The target was the L,D-transpeptidase catalytic domain from Alteromonadales.

Target sequence: MNKKQIKILAVVASSFISTSVFASDAEILKLGPYTGLLWPDGSGVIGKPYDVEKFKDRWSFLIKVDEMNDDQEITVDRKAYKNTDEFGKIRLSANIYLWLNISKAEEEILCVAGHDYPGKKAMIRVDKHDPIETNVSGCVALDDELDSLLKGGTKITIRGYHWPYGGAETFQIDLAGYTTTIDFLRGKRRE

Starting minibinder sequence: SEREAYSRFEQRIADATNEEQLDAIRDDIKNSPELGPTVKEVLYQIVDGMKEYVEKERRAREGQ

Predicted complex (target, then binder):
């Protein structure tokens, strides 16, 4: 009896060595030329492992279920940048970025996030196509035409106004990985 | 959390300007108790990509 109690105590002590349980590994996503990470909380990223010209940011996403009403929400964003010299030095926007909500197929939107100047509208432009004006919240419907432009495009230019500054802020987002990212996330939608 | 650690390392890699900094970041990734092996592997790939970019940028500056 006493020897069994000592053995049980040693087993319990060994069971409490759990220094590695605090970090949960992300699921690795293999998406053709792109790699992503998906964490258990539904957050994730998608990009190329070796795309040195795009290393500064990946497509970030969140797949979550609203605990109040069980609605699924799927959002994706990417930081915007501009070149500041002819050697390709870049500056990331502090306030303005690209944000999409694709939770429901019939209500997909694309927004110039950080655009919050009352009464002004943001602008977007895919490559050299005609600019598109948003609503005053900085959003536009992500309809089939705009989605096709993004899937076929190289970059999107976004212009927004961040209160209280009166000047427009104009930045660019590389569209590399948009098709892969949006297709993956649309496939996660619950009907 | 692992997601927060990933984001901090990704930002450190993006801010690096030379191979010495990138080697130090790689060592910190290796020794991080906040990261699992899958995330470490992805971060190593990002470090390797940034090393190529830093070398490309260095050559452009010195080739002028």
């Amino acid at each position: 009896m006493n020897k069994k109690q000592i053995k049980i105590l040693a087993v319990v002590a060994s069971s409490f060595i759990s220094t590695s349980v605090f970090a949960s590994d992300a699921e690795i996503l293999k998406l053709g030329p792109y790699t992503g990470l998906l964490w258990p909380d539904g957050s994730g990223v998608i990009g190329k492992p070796y795309d040195v010209e795009k290393f500064k940011d990946r497509w970030s996403f969140l797949i979550k279920v609203d605990e109040m009403n069980d609605d699924q929400e799927i959002t994706v964003d990417r930081k915007a940048y501009k070149n500041t010299d002819e050697f390709g030095k870049i500056r990331l926007s502090a306030n303005i970025y690209l944000w999409l909500n694709i939770s429901k197929a019939e209500e997909e939107i694309l927004c110039v996030a950080g655009h919050d100047y009352p009464g002004k509208k943001a602008m977007i432009r895919v490559d050299k196509h005609d600019p598109i004006e948003t609503n005053v919240s900085g959003c536009v419907a992500l309809d089939d035409e705009l989605d096709s432009l993004l899937k076929g495009g190289t970059k999107i230019t976004i212009r927004g106004y961040h209160w209280p500054y009166g000047g427009a802020e104009t930045f660019q987002i590389d569209l590399a990985g948009y098709t892969t990212t949006i297709d993956f996330l649309r496939g996660k939608r619950r009907e | 959390s692992e997601r927060e650690a990933y984001s901090r390392f990704e930002q450190r890699i993006a801010d690096a300007t030379n191979e010495e900094q990138l080697d130090a970041i790689r060592d910190d990734i290796k020794n991080s108790p906040e990261l699992g092996p899958t995330v470490k592997e992805v971060l190593y790939q990002i470090v390797d990509g940034m090393k190529e970019y830093v070398e490309k940028e260095r050559r452009a500056r010195e080739g002028q």

All structures and outcomes were computed by a predictive model, and none was confirmed by experiment.

## Variant 1: Arg3 to Ala, Glu10 to Lys

Changing Arg3 to Ala and Glu10 to Lys, both in helix 1, made the binder less likely to bind, by the model. In the parent, Arg3 lay against target Trp39 and Glu10 grazed target Arg58; the variant could not be placed reliably. Lost packing or repulsion between lysine and Arg58 could have been responsible, and neither edit was kept.

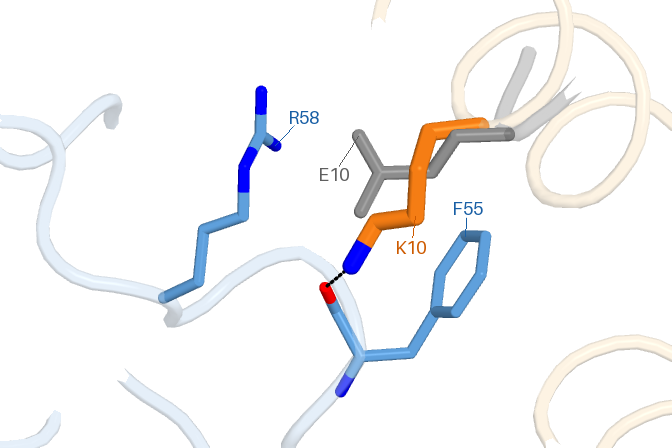
Glu10 to Lys near target Phe55 and Arg58, with the old side chain gray, the new one orange and target residues blue. Here and below, any dashes link polar atoms that lie close in one sampled model; only those that persist from model to model count as bonds in the text.

## Variant 2: Tyr53 to Leu

Tyr53 to Leu, in helix 3, left the predicted likelihood of binding about the same. The tyrosine had only brushed target Val52 and Lys56, whereas leucine rested on target Phe55. This hydrophobic contact brought no evident benefit, so Tyr53 stayed.

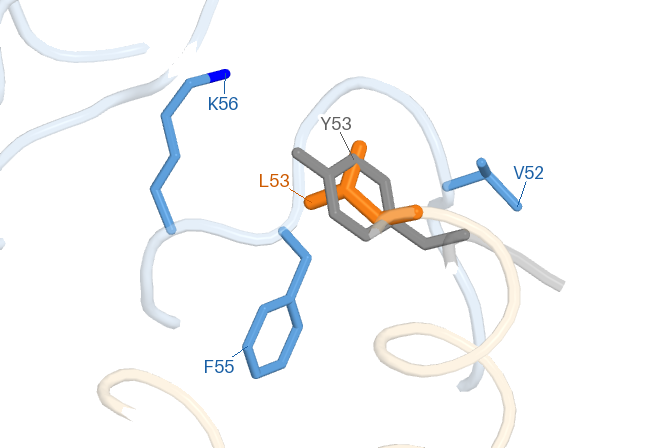
Tyr53 to Leu, with target Val52, Phe55 and Lys56.

## Variant 3: Val39 to Trp

With Val39 to Trp in helix 3, the model judged binding far less likely. Valine had packed against Leu37 on a target strand, and the variant had no dependable placement. The large indole probably could not fit a space suited to a compact side chain. Val39 was retained.

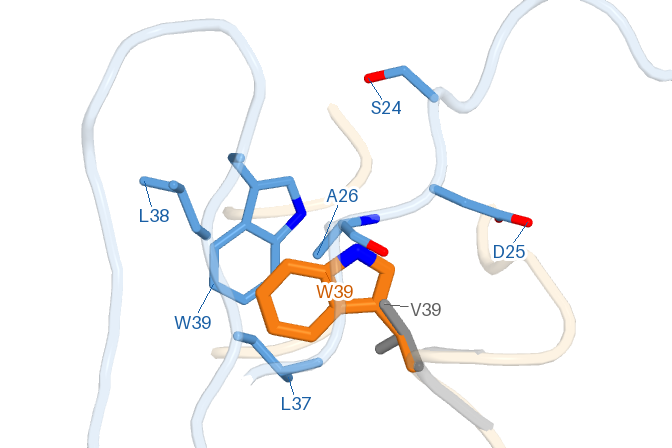
Val39 to Trp, laid onto the parent's pose, with target Ser24, Asp25, Ala26, Leu37, Leu38 and Trp39.

## Variant 4: Tyr6 to Lys

Tyr6 to Lys, in helix 1, was far less likely to bind, by the model, and was discarded. The tyrosine had covered target Leu37, Trp39 and Val45 and hydrogen-bonded to target Arg58. The variant's pose was uncertain, but lysine presumably served this hydrophobic patch poorly and brought a like charge toward Arg58.

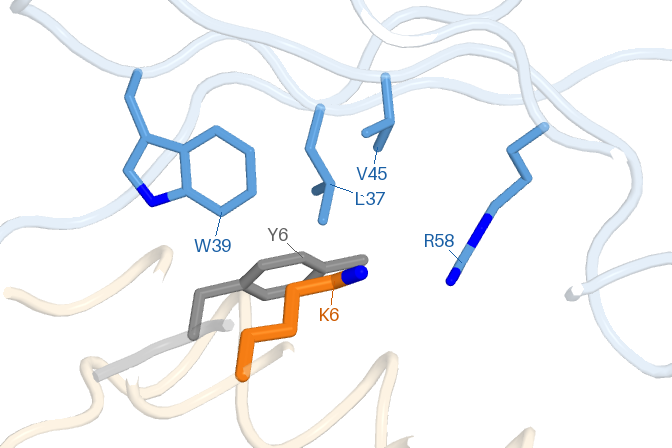
Tyr6 to Lys, with target Leu37, Trp39, Val45 and Arg58.

## Variant 5: Tyr6 to Arg

Tyr6 to Arg sharply lowered the modelled likelihood of binding, and no trustworthy complex emerged. Arginine offers a flat, hydrogen-bonding group but shares lysine's charge. Together, the two edits suggested that the patch beside target Arg58 preferred an uncharged ring to a cation, and Tyr6 remained.

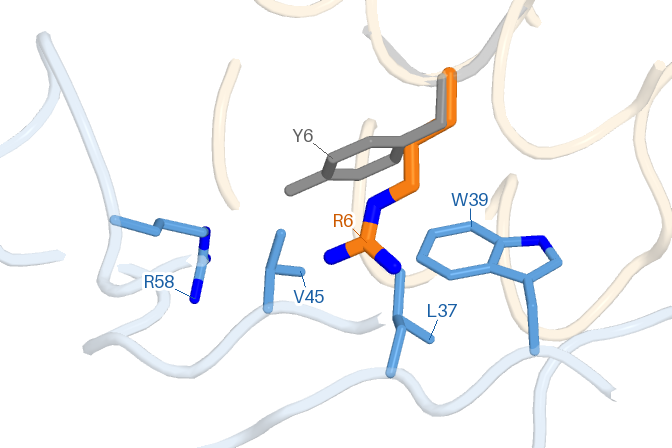
Tyr6 to Arg, superimposed on the parent's pose, with target Leu37, Trp39, Val45 and Arg58.

## Variant 6: Met50 to Gln

After Met50 to Gln in helix 3, binding was about as likely as before, by the model. Methionine's packing against target Phe55 gave way to a marginal contact with target Lys56, while binder Tyr53 gained a hydrogen bond to the backbone of target Gly88. Loss and gain may have cancelled. The parent was unchanged.

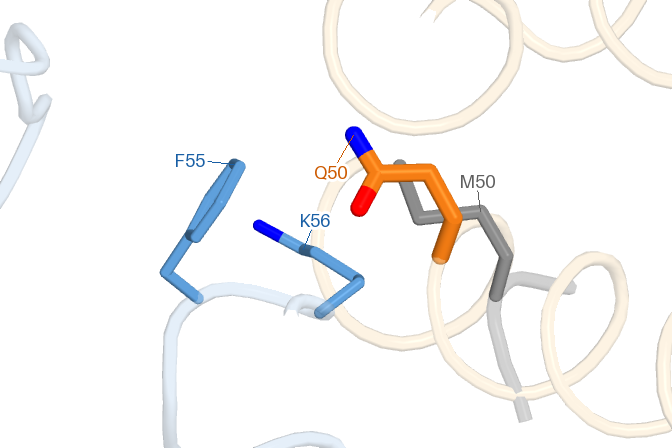
Met50 to Gln, with target Phe55 and Lys56.

## Variant 7: Glu52 to Lys

Glu52 to Lys, in helix 3, made no appreciable difference to predicted binding and was not adopted. Glutamate had leaned on target Val52, and lysine found no lasting partner. That contact between a charged side chain and a hydrophobic one apparently contributed little.

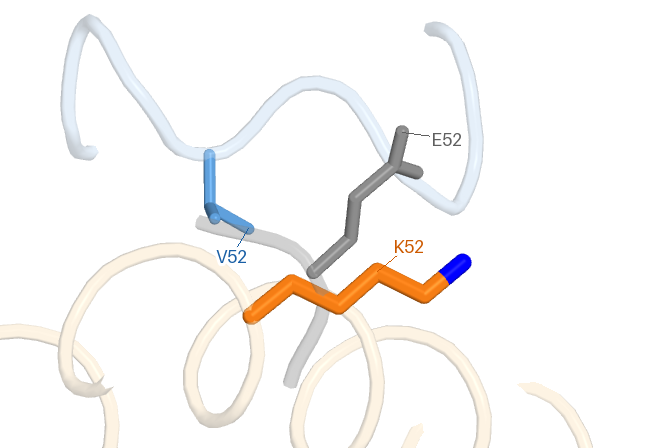
Glu52 to Lys, with target Val52.

## Variant 8: Glu34 to Leu, Gly49 to Gln

Combining Glu34 to Leu in a loop with Gly49 to Gln in helix 3 made binding less likely, by the model. Glu34 had made no stable target contact, and Gly49 had skimmed target Tyr50 and Val52. Glutamine may have crowded that close approach, but the variant's placement was unreliable and the edits were not separated. Both were dropped.

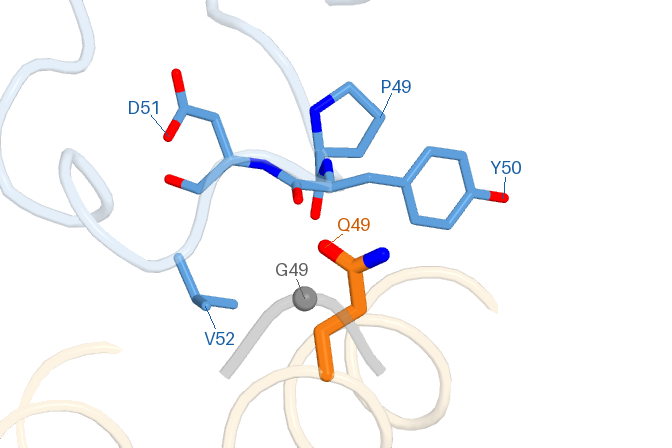
Gly49 to Gln, with target Pro49, Tyr50, Asp51 and Val52.

## Variant 9: Val42 to Tyr

Val42 to Tyr, in helix 3, was more likely to bind, by the model, and this variant became the parent. Valine had packed only against target Leu37. Tyrosine extended across target Thr35, Gly36 and Leu37 and hydrogen-bonded to the Thr35 backbone. Because glycine has no side chain, the strand probably offered an open surface for the ring.

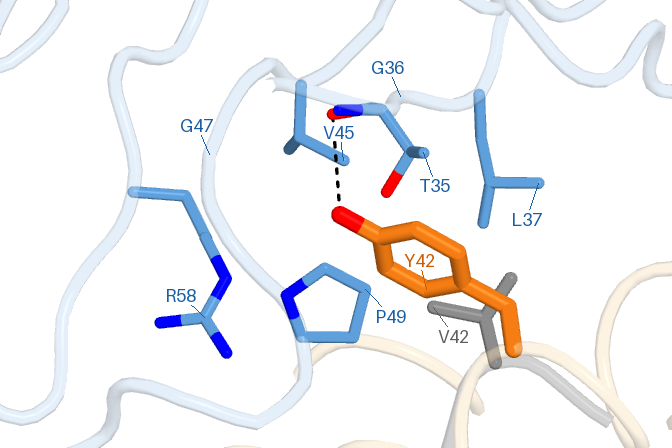
Val42 to Tyr, with target Thr35, Gly36, Leu37, Val45, Gly47, Pro49 and Arg58.

## Variant 10: Ala14 to Gly, Ile46 to Phe

Ala14 to Gly in helix 1 and Ile46 to Phe in helix 3 together made predicted binding far less likely. Ala14 had no persistent contact in this parent, and glycine just reached target Phe55. Binder position 46 shifted from target Arg58 to target Pro49 and Phe55. Glycine may have destabilized its helix, or the bulkier ring may have disturbed the fit; neither edit was carried forward.

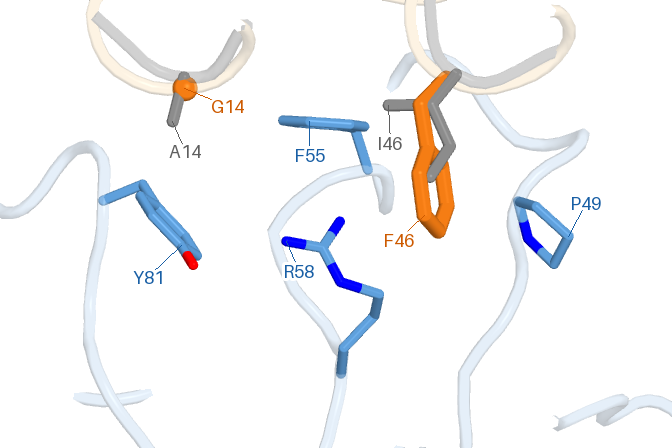
Ile46 to Phe and Ala14 to Gly, with the parent laid onto the new pose, near target Pro49, Phe55, Arg58 and Tyr81.

## Variant 11: Tyr42 to Ser

The model rated Tyr42 to Ser far less likely to bind. Serine kept only a faint contact with target Leu37, losing the ring's packing and the backbone hydrogen bond, and binder Val39 also came off Leu37. A new salt bridge from binder Glu10 to target Arg58 evidently did not compensate, so Tyr42 stayed.

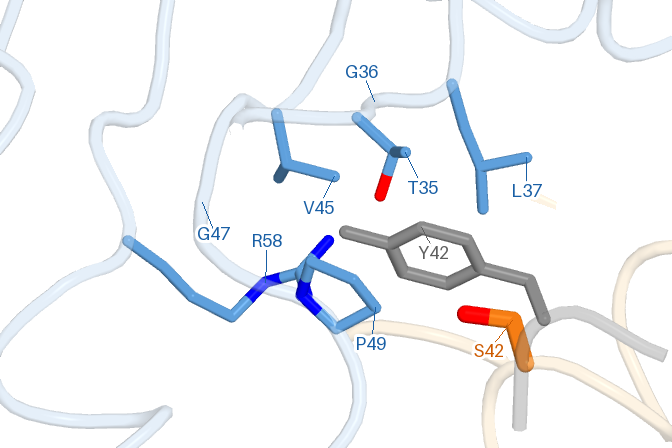
Tyr42 to Ser, with target Thr35, Gly36, Leu37 and neighbouring residues.

## Variant 12: Ser32 to Tyr, Arg61 to Phe

Ser32 to Tyr in a loop and Arg61 to Phe in helix 3 left the modelled chance of binding essentially unchanged. Position 32 had no steady partner in either form, and phenylalanine lost the packing that arginine had made with target Phe87. That contact appeared dispensable. Neither edit was retained.

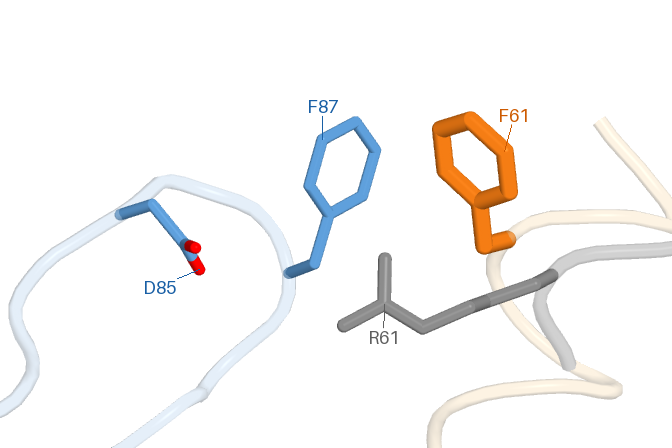
Arg61 to Phe, with target Asp85 and Phe87.

## Variant 13: Tyr42 to Phe

Tyr42 to Phe was less likely to bind, by the model, and was set aside. The ring still covered target Thr35, Gly36 and Leu37 and added target Val45, while binder Glu10 gained packing and a salt bridge with target Arg58. The hydrogen bond to the Thr35 backbone was gone, however, implying that the hydroxyl mattered as well as the ring.

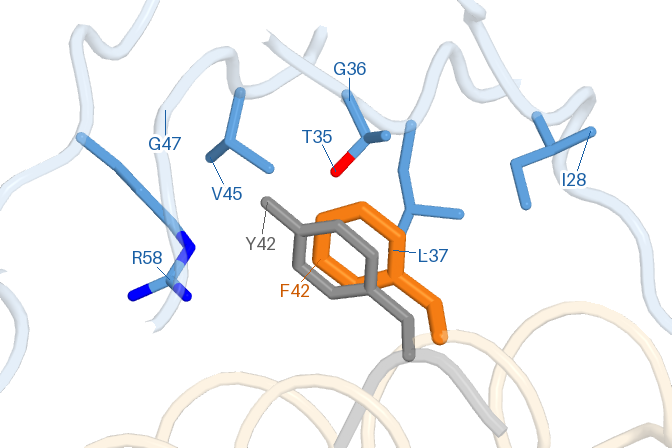
Tyr42 to Phe, with target Thr35, Gly36, Leu37, Val45 and neighbouring residues.

## Variant 14: Pro33 to Glu, Glu57 to Leu

Pro33 to Glu in a loop, paired with Glu57 to Leu in helix 3, raised the predicted likelihood of binding. Position 33 lost a glancing contact with target Val21. Leucine settled against target Phe87, which glutamate had scarcely reached, and binder Glu10 gained a salt bridge to target Arg58. A hydrophobic side chain plausibly suited Phe87, although neither edit was tested alone. Both entered the parent.

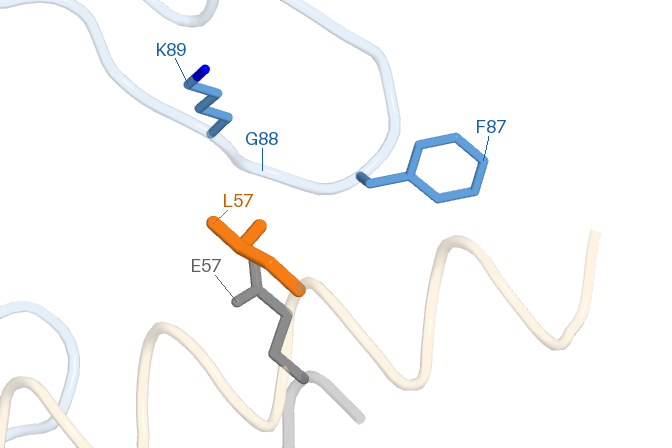
Glu57 to Leu, with target Phe87, Gly88 and Lys89.

## Variant 15: Met50 to Gln

In the new parent, Met50 to Gln made binding less likely, by the model. Methionine had lacked a steady contact, and glutamine only grazed target Lys56. Elsewhere, binder Leu57 lost its packing with target Phe87, and binder Glu52 gained a hydrogen bond to target Tyr50. The cost of this previously neutral edit may therefore have been indirect. Met50 was kept.

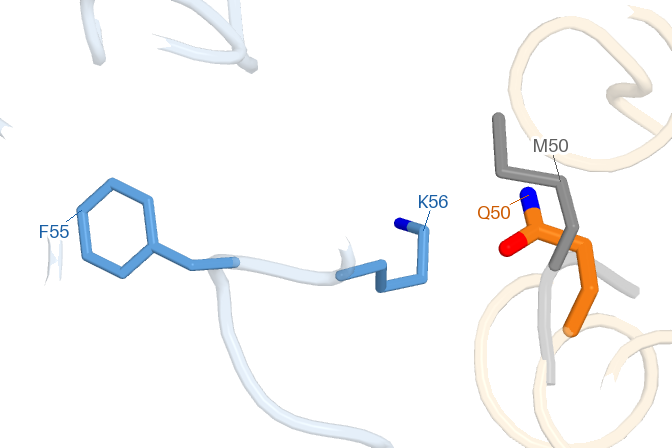
Met50 to Gln, beside target Phe55 and Lys56.

## Variant 16: Tyr53 to Glu

Tyr53 to Glu reduced the computed likelihood of binding and was not kept. Tyrosine had packed against target Val52 in this parent; glutamate lay against target Lys54 instead, and the bridge from binder Glu10 to target Arg58 disappeared. Since leucine had been tolerated earlier, the position may have needed hydrophobic bulk more than tyrosine itself.

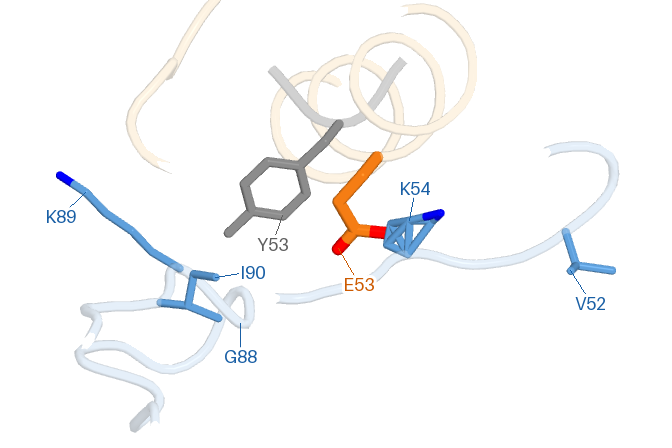
Tyr53 to Glu, with target Val52, Lys54, Gly88, Lys89 and Ile90.

## Variant 17: Glu10 to Asp

With Glu10 to Asp, the design was more likely to bind, by the model, and became the parent. Aspartate kept the salt bridge to target Arg58 without glutamate's packing there. Binder Tyr6 regained its hydrogen bond to Arg58, binder Met50 met target Ile90, and binder Glu52 hydrogen-bonded to target Tyr50. The shorter acid may have let both helices seat better.

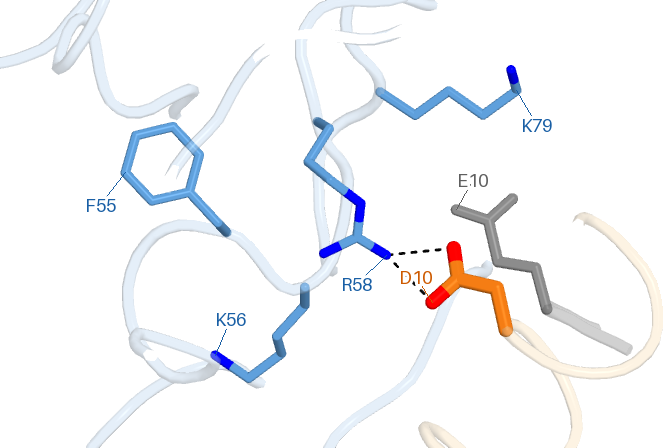
Glu10 to Asp, with target Phe55, Lys56, Arg58 and Lys79.

## Variant 18: Glu52 to Lys

Repeating Glu52 to Lys left the design about equally likely to bind, by the model. Lysine gave up both the hydrogen bond and the packing with target Tyr50 and formed no stable replacement. As in variant 7, this position's contacts seemed to matter little, and the parent stood.

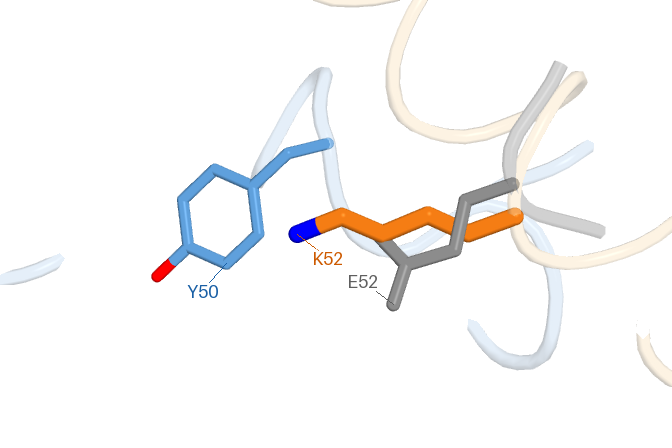
Glu52 to Lys, with target Tyr50.

## Final design and target preferences

Variant 17 was the best design, far more likely to bind than the start, by the model. It carried Glu10 to Asp, Pro33 to Glu, Val42 to Tyr and Glu57 to Leu, and its interface was predicted with confidence.

Final sequence: SEREAYSRFDQRIADATNEEQLDAIRDDIKNSEELGPTVKEYLYQIVDGMKEYVEKLRRAREGQ

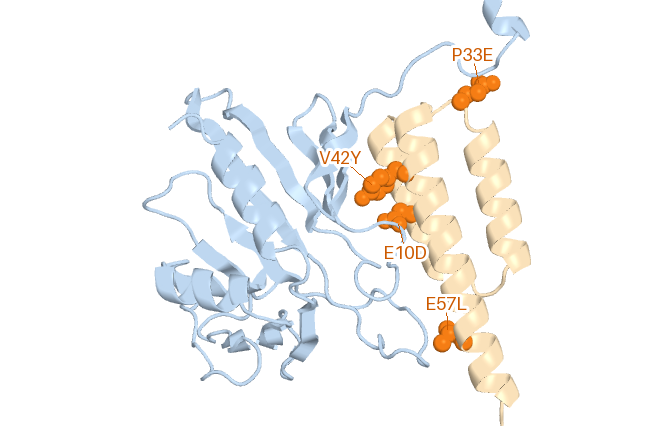
The whole final complex, with the target pale blue, the binder pale orange and side chains that differ from the start as orange spheres.

The predictions favored a binder anchored on the target strands bearing Thr35, Gly36, Leu37, Trp39 and Val45. Three binder residues appeared to carry this contact: Tyr6 on the hydrophobic patch, a compact Val39, and Tyr42, with its ring on the strand and its hydroxyl available to the backbone. Alongside them, target Arg58 was best matched by an acid at binder position 10, with aspartate preferred over glutamate.

Farther along helix 3, the model favored hydrophobic residues at binder positions 50 and 53 and accepted either charge at 52. Support for binder Leu57 was weaker, since it arrived in a pair and was not among the final contacts. The predictions argued against a cation at binder position 6, a bulky ring at 39, loss of the ring or hydroxyl at 42, and an acid at 53. They also disfavored Ala3 with Lys10, Leu34 with Gln49, and Gly14 with Phe46, each tested only as a pair.